Side-chain requirements of a minibinder directed at a Dialister micraerophilus thioesterase-like protein

The target was the fluoroacetyl-CoA-specific thioesterase-like domain-containing protein of Dialister micraerophilus. Its binding site comprised a strand available for backbone pairing, a neighbouring helix and adjoining loops.

The target sequence, possibly one domain of the protein, was: MNLKTGLNATSTFKIKSTETAKFIKSGSLPVLATPVLCAYIEETCVKASENHLPKGFTTVGFHIELDHIAPSAVNSEISVVAKLIHVDGKKLEFEAIAKEKTKTIGHAKHLRMIVNKEKFISKLSNK

The starting minibinder, of 86 residues, was: MRAVKDPRRRTLTLSDEDDQLRVFYAIHDENEGASFISEDDYAELRFPNGGSIELRRRGERYVLKVDGIDVREFRDMMRRAARNLQ

Predicted structure:
């Protein structure tokens, strides 16, 4: 396992009409929905760490604090930069910044837990 | 399912155009055992396992905090609740 602070990734997303607050009914305006920005950030954090995990392991997000600062219109391009800022055993702490061009539209702290894929899946399927 | 209201706080009064908190109400209605607290600028759901979802308005922006639950499950809850609001 070669996880260390400073690992990072960048992702770019173009906002679809199906990703607005109005469309998913999390608000009345045709702007990027906060839960969708959350998904963009989560995806980017996974990208930053996924190739540094041992075989058979993945991460599961269990905490996010997202400050959604500004609205973004349909067809706007959002860039997300995620950085691994702390490693504590199996816990990974990320910081992420989302921008539209040079304007910061959101900032987050996100925690993920390293889990064994087979063990985690078996717990979910215990019916 | 019953909402648990903090008696020191008022019922949420956000306008219809600020539907993010309405989705939180709908999530509460679909999750037995969850408690719910709301104020003018703040809403919180707390689940029996100790997990929580909080939304706070600070001026013209929102702070969302999800803790102790799978963040993907939170997003699925949001989608289901939005469909049910009609």
């Amino acid at each position: 396992m070669n996880l260390k602070t400073g690992l990072n990734a960048t992702s770019t997303f173009k906002i679809k009409s199906t990703e607005t607050a109005k469309f998913i009914k999390s608000g009345s305006l045709p702007v990027l929905a906060t839960p969708v920005l959350c998904a963009y950030i989560e995806e980017t954090c996974v990208k930053a760490s996924e190739n540094h995990l041992p075989k058979g392991f993945t991460t599961v997000g269990f905490h996010i604090e997202l400050d959604h600062i500004a609205p973004s219109a349909v067809n706007s391009e959002i860039s997300v930069v995620a950085k691994l800022i702390h490693v504590d055993g199996k816990k990974l702490e990320f910081e992420a910044i989302a921008k539209e061009k040079t304007k910061t539209i959101g900032h987050a702290k996100h925690l993920r837990m390293i889990v064994n894929k087979e063990k985690f899946i078996s717990k979910l399927s215990n019916k | 399912m019953r909402a648990v209201k903090d008696p020191r706080r008022r019922t949420l009064t956000l306008s219809d155009e600020d539907d993010q908190l309405r989705v939180f109400y709908a999530i509460h209605d679909e999750n037995e055992g969850a408690s719910f607290i709301s104020e003018d600028d703040y809403a919180e759901l707390r689940f029996p396992n100790g997990g929580s979802i909080e939304l706070r308005r600070r001026g013209e922006r929102y702070v969302l905090k999800v803790d102790g639950i799978d963040v993907r499950e939170f997003r699925d809850m949001m989608r289901r609740a939005a469909r049910n609001l009609q």

All structures and effects on binding described here were computed, and none was measured. Initially, the binder's fourth strand and the following loop ran along target residues Phe62 to His68, its second helix met the target helix bearing Glu42, and its first helix reached target Ser26 and Gly27. Each candidate carried one mutation in the template, the best binder up to that point.

The first candidate, p.Leu64Val, shortened a fourth-strand leucine that rested against target Thr34 and paired with the backbone of target Leu66. Following this mutation, the binder was predicted to bind far less tightly. It could not be placed reliably on the target, perhaps because valine lacked the reach to anchor the strand.

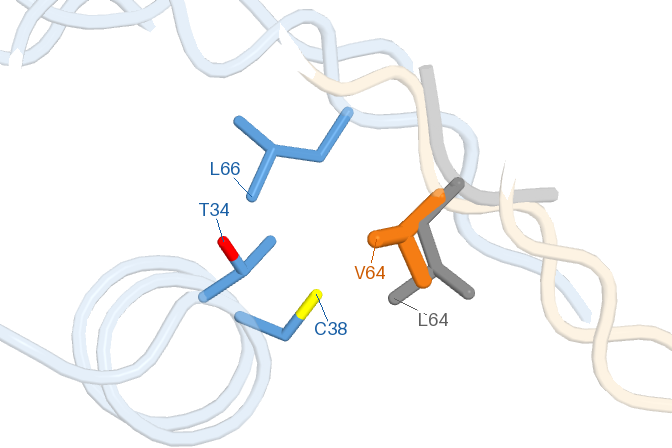
The p.Leu64Val site with target Thr34, Cys38 and Leu66; close-ups show the old side chain in gray, the new in orange and target residues in blue. Only one of the repeated predictions is pictured each time, with dashes for its possible hydrogen bonds; the text follows the consensus of the predictions, so the two can differ.

In the second helix, p.Arg72Tyr replaced an arginine that only grazed target Glu42. With tyrosine present, the modelled hold loosened greatly. The ring lay against Glu42, while binder Val71 lost contact with target His63 and Ile64. Its bulk may have disturbed this packing, and a positive charge near the glutamate was also forfeited.

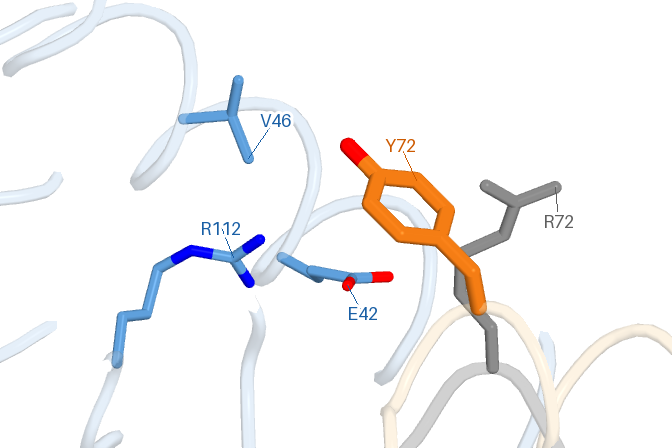
The p.Arg72Tyr site with target Glu42, Val46 and Arg112.

The mutation p.Leu64Tyr put an aromatic ring in place of the leucine beside target Thr34 and Leu66. Introduced into the template, it was a large setback for predicted binding. No dependable binding mode emerged. Since both a smaller and a larger residue fared badly, the position probably required a close steric fit.

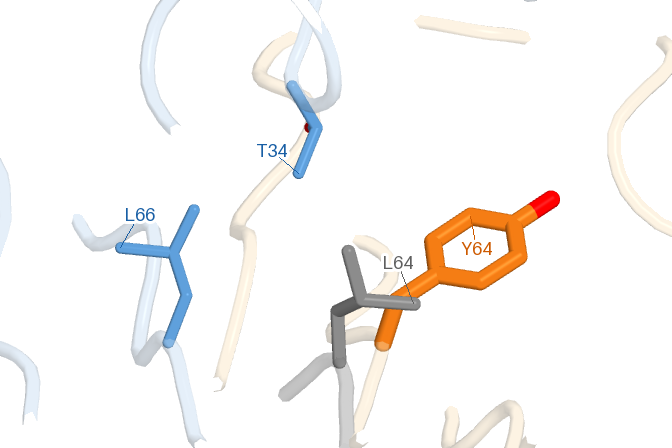
The p.Leu64Tyr variant laid onto the template's pose, with target Thr34 and Leu66.

In the first helix, p.Asp19Pro replaced an aspartate lying against target Gly27. It greatly improved computed binding and entered the template. Proline only brushed target Ser26, but binder Gln20 gained hydrogen bonds to the backbone and side chain of target Thr34. Proline restricts backbone rotation and may thereby have positioned its neighbour.

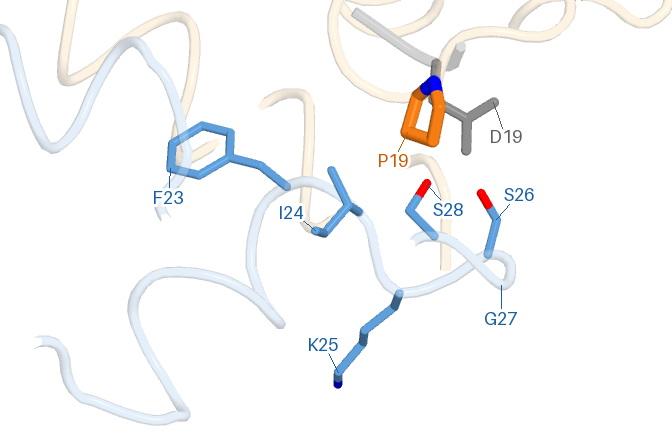
The p.Asp19Pro site with target residues Phe23 to Ser28.

With p.Arg75Asp, the second helix gave up an arginine that contacted target Cys38 and Ala39 and formed a salt bridge with target Glu42. The prediction made this a loser by a wide margin. Aspartate scarcely reached Ala39, although binder Pro19 gained contacts with target Ala21 and Phe23. A short, acidic side chain presumably supplied neither the packing nor the complementary charge.

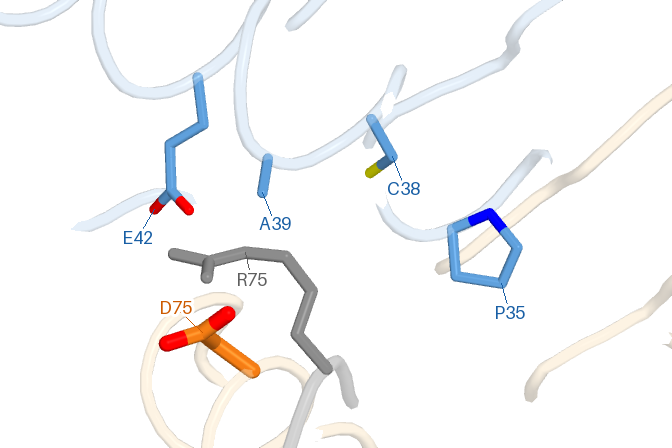
The p.Arg75Asp site with target Pro35, Cys38, Ala39 and Glu42.

The candidate p.Val71Asp altered a second-helix valine nestled among target Glu42 and Gly61 to Ile64, with a backbone hydrogen bond to Gly61. Put simply, the binder was expected to stick far less tightly. No credible complex was obtained, plausibly because burying a carboxylate beside a glutamate is costly.

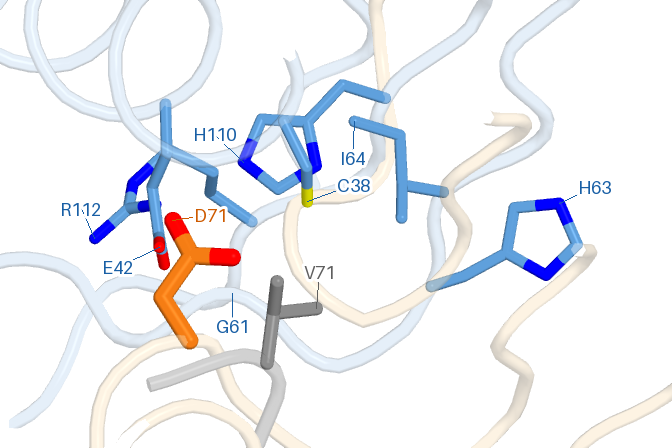
The p.Val71Asp variant laid onto the template's pose, with target residues including Glu42, Gly61, His63 and Ile64.

On the fourth strand, p.Asp67Glu lengthened an aspartate that touched and hydrogen-bonded to target His63. After this change, predicted binding was much weaker. Glutamate kept both interactions, but the binder shifted, gaining first-helix contacts while losing the salt bridge from binder Arg61 to target Asp67 and the contact of binder Val71 with target Phe62. Accommodating the extra methylene may have displaced the strand.

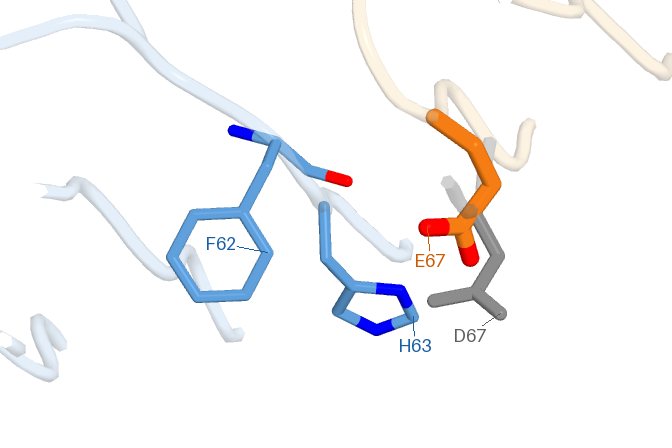
The p.Asp67Glu site with target Phe62 and His63.

The mutation p.Leu21Val affected a first-helix residue without persistent target contact. With valine in place, the computed grip slackened sharply. Valine also stayed clear of the target, yet the binder moved: its Phe74 met target Cys38, while its Asp67 and Val71 lost packing against target His63. Leucine may have supported the fold, as valine is smaller and suits helices less well.

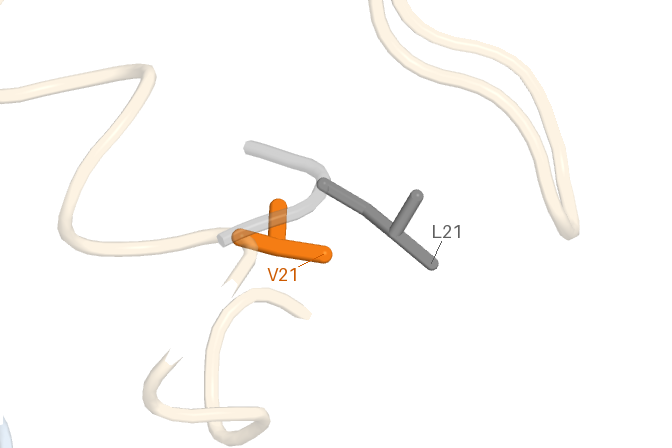
The p.Leu21Val site, with no target residue near enough to draw.

In the loop after the fourth strand, p.Gly68Val added a side chain to a residue paired through its backbone with target Phe62. This was a major setback for modelled binding. The hydrogen bond survived, and only a like-charge approach between binder Asp70 and target Glu42 disappeared, so the contacts offered no explanation. Branching at the beta carbon may have strained the loop.

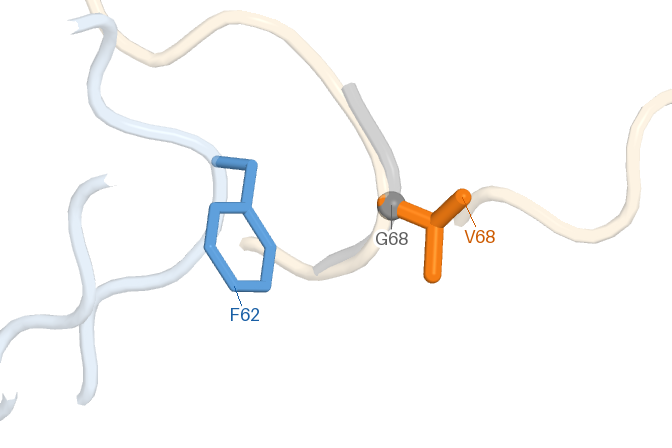
The p.Gly68Val site with target Phe62.

The candidate p.Phe36Met changed a first-strand residue that had no stable contact with the target. It improved predicted binding and was carried forward alongside Pro19. Methionine made no such contact either, leaving the gain unexplained, although an adjustment within the binder was possible.

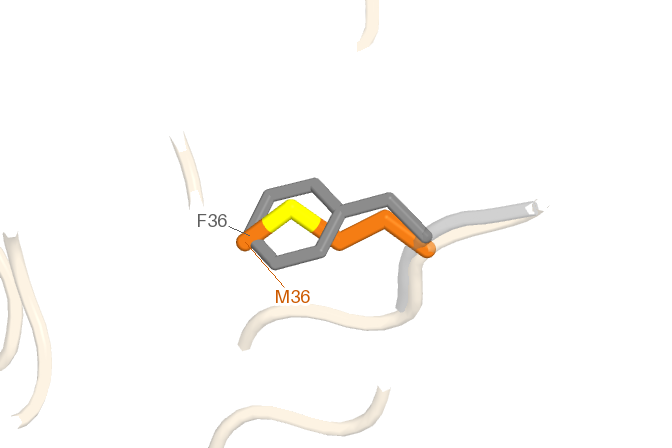
The p.Phe36Met site, with no target residue near enough to draw.

The mutation p.His28Phe replaced a first-helix histidine that likewise lacked a lasting target partner. In the calculation it lost heavily to the template. Phenylalanine gained no partner, and binder Asp70 lost its contact with target Val60. This small change hardly accounted for the result, which suggested an indirect effect on the fold.

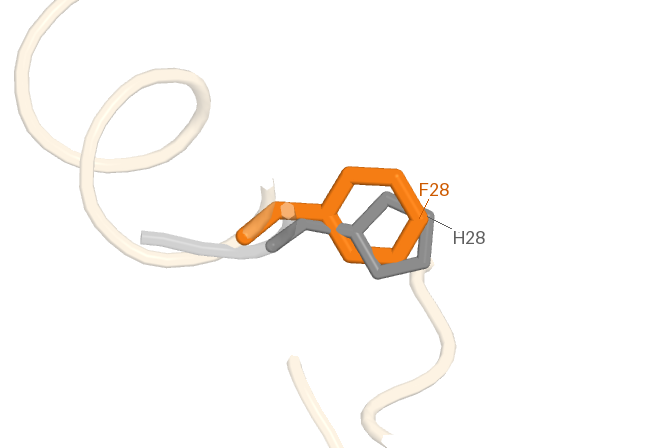
The p.His28Phe site, with the old binder laid onto the new pose and no target residue near enough to draw.

On the fourth strand, p.Arg61Gln removed an arginine that formed a salt bridge with target Asp67 and leaned on target Ile69. In short, it made the modelled binder adhere much less tightly. Glutamine retained the Ile69 contact but not the bridge. Binder Glu60, Asp67 and Val71 also lost contacts, while the first helix gained some. The charge pair probably helped to secure the strand.

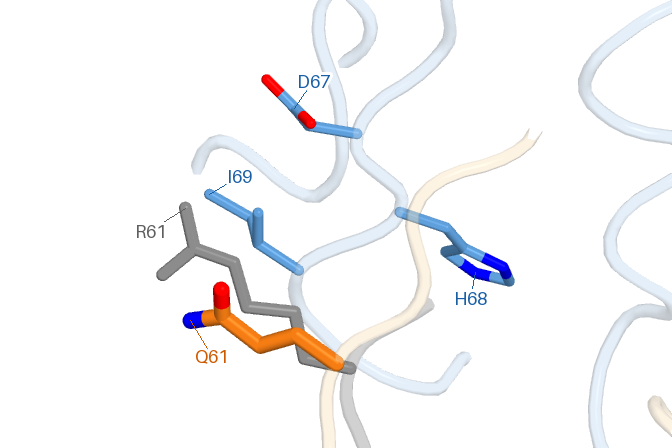
The p.Arg61Gln site with target Asp67, His68 and Ile69.

The candidate p.Gln20Asn shortened the first-helix amide that hydrogen-bonded to the backbone of target Thr34. Following the substitution, the binder was expected to bind far more weakly. Asparagine bonded to both the backbone and side chain of Thr34, but binder Glu60 parted from target Pro71, and binder Arg75 from target Cys38. Bonding with a shorter reach may have compromised the fit elsewhere.

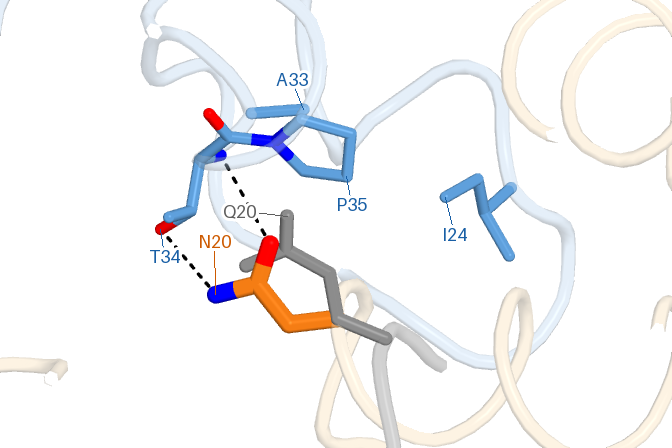
The p.Gln20Asn site with target Ile24, Ala33, Thr34 and Pro35.

The mutation p.Pro19Asp restored the original residue where proline now rested on target Ile24. With aspartate back, the predicted hold loosened markedly. It contacted target Gly27 again, and the binder shifted, its Gln20 losing the bond to the target Thr34 backbone and its Glu60 and Leu64 losing target Pro71 and Cys38, respectively. This supported a positioning role for proline.

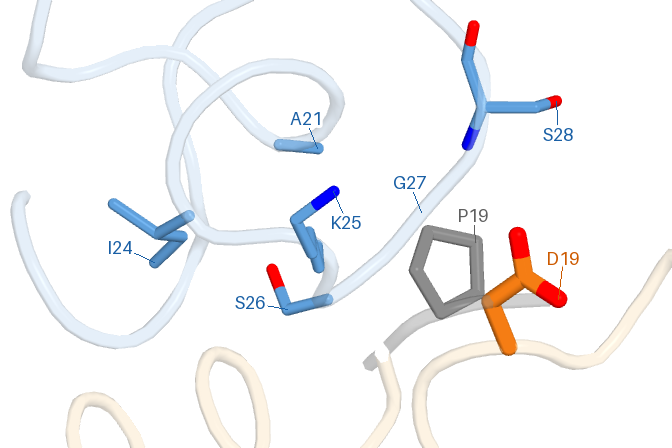
The p.Pro19Asp site with target Ala21 and Ile24 to Ser28.

With p.Gln20Leu, a hydrocarbon replaced the amide bonded to the backbone of target Thr34. In this template it was a setback for computed binding, though a smaller one than asparagine. Leucine, whose side chain cannot hydrogen-bond, settled against target Ser26, and binder Lys65 met target His63. Together, the two substitutions suggested that both the length and the polar tip of glutamine mattered.

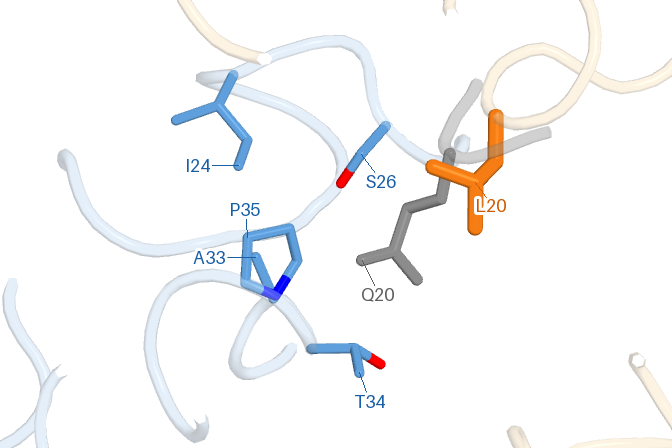
The p.Gln20Leu site with target Ile24, Ser26 and Ala33 to Pro35.

The candidate p.Pro19Leu exchanged the proline against target Ile24 for a larger nonpolar residue. It greatly weakened predicted binding. Leucine reached target Ala21 in a shifted complex, where binder Gln20 gained packing against target Thr34 but binder Asp70 and Val71 lost target Val60 and Ile64, respectively. As neither aspartate nor leucine matched proline, its rigid ring seemed more important than hydrophobicity.

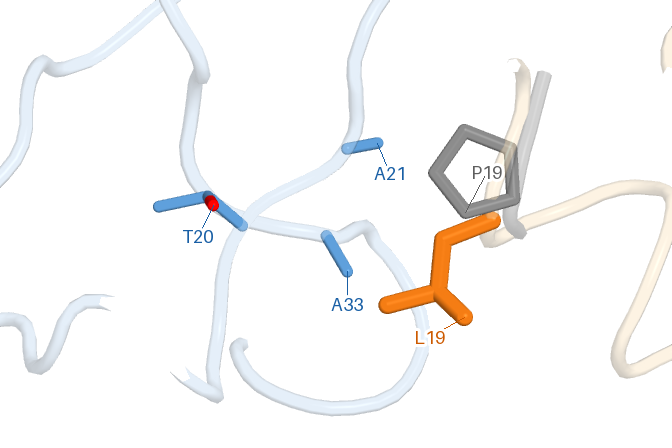
The p.Pro19Leu site, with the old binder laid onto the new pose, beside target Thr20, Ala21 and Ala33.

The mutation p.Gly68Lys placed a long, charged side chain at the loop position paired with target Phe62. It could be called neutral for predicted binding, and the template kept glycine. The backbone hydrogen bond persisted. Glycine thus appeared dispensable, with unbranched lysine perhaps fitting a conformation that valine could not.

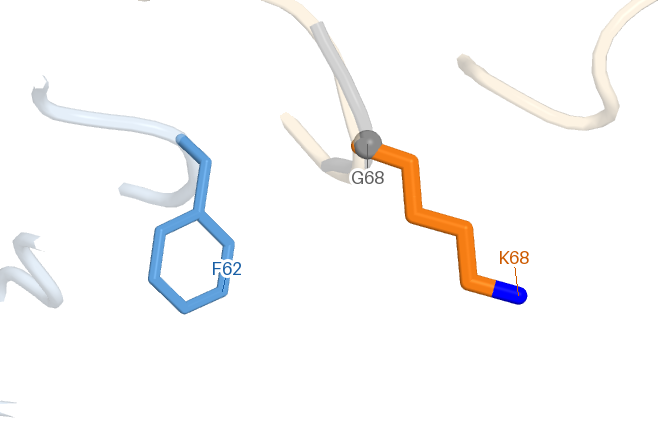
The p.Gly68Lys site with target Phe62.

The candidate p.Leu14Pro altered a loop residue with no sustained target contact. Simply stated, it made the binder stick more tightly in the model, and it was retained. Proline remained off the interface, but binder Arg75, Met78 and Arg79 gained contacts with target Pro35, Phe23 and Lys22, respectively. A stiffer loop may have indirectly improved the seating of the second helix.

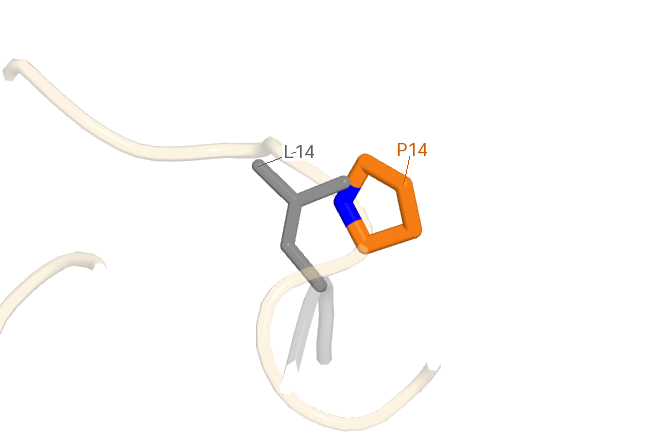
The p.Leu14Pro site, with no target residue near enough to draw.

The best design overall, p.Leu14Pro + p.Asp19Pro + p.Phe36Met, was predicted to bind far better than the starting binder, through a confidently modelled interface. Its sequence was: MRAVKDPRRRTLTPSDEDPQLRVFYAIHDENEGASMISEDDYAELRFPNGGSIELRRRGERYVLKVDGIDVREFRDMMRRAARNLQ

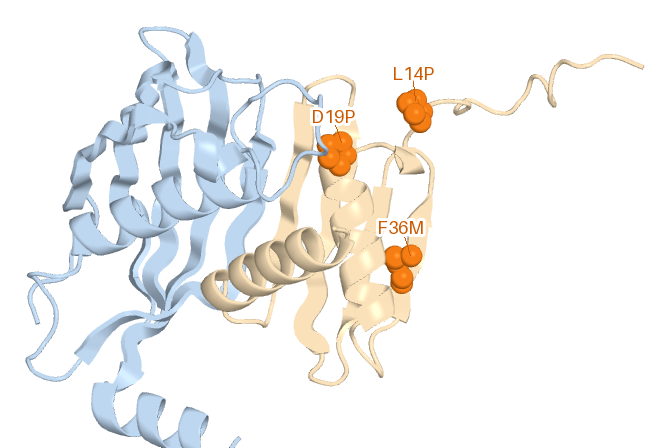
The whole final complex, with the target in pale blue, the binder in pale orange and side chains differing from the start as orange spheres.

Overall, the predictions favored a binder whose backbone paired along target Phe62 to His68, secured by closely fitted side chains. In the binder these were nonpolar Leu64 against target Thr34, Cys38 and Leu66, compact Val71 between the target's strand and helix, and short Asp67 at target His63. Positive charges at binder Arg61 and Arg75 complemented target Asp67 and Glu42, while binder Gln20 offered an amide of suitable length to target Thr34. Prolines at binder positions 14 and 19 and methionine at 36 appeared to help largely indirectly, and position 68 accepted glycine or lysine. The predictions disfavored resizing binder residues 20, 64 or 67, neutralizing 61, and placing aspartate at 71 or 75, tyrosine at 72 or valine at 68. They also favored keeping binder Leu21 and His28, although neither steadily touched the target.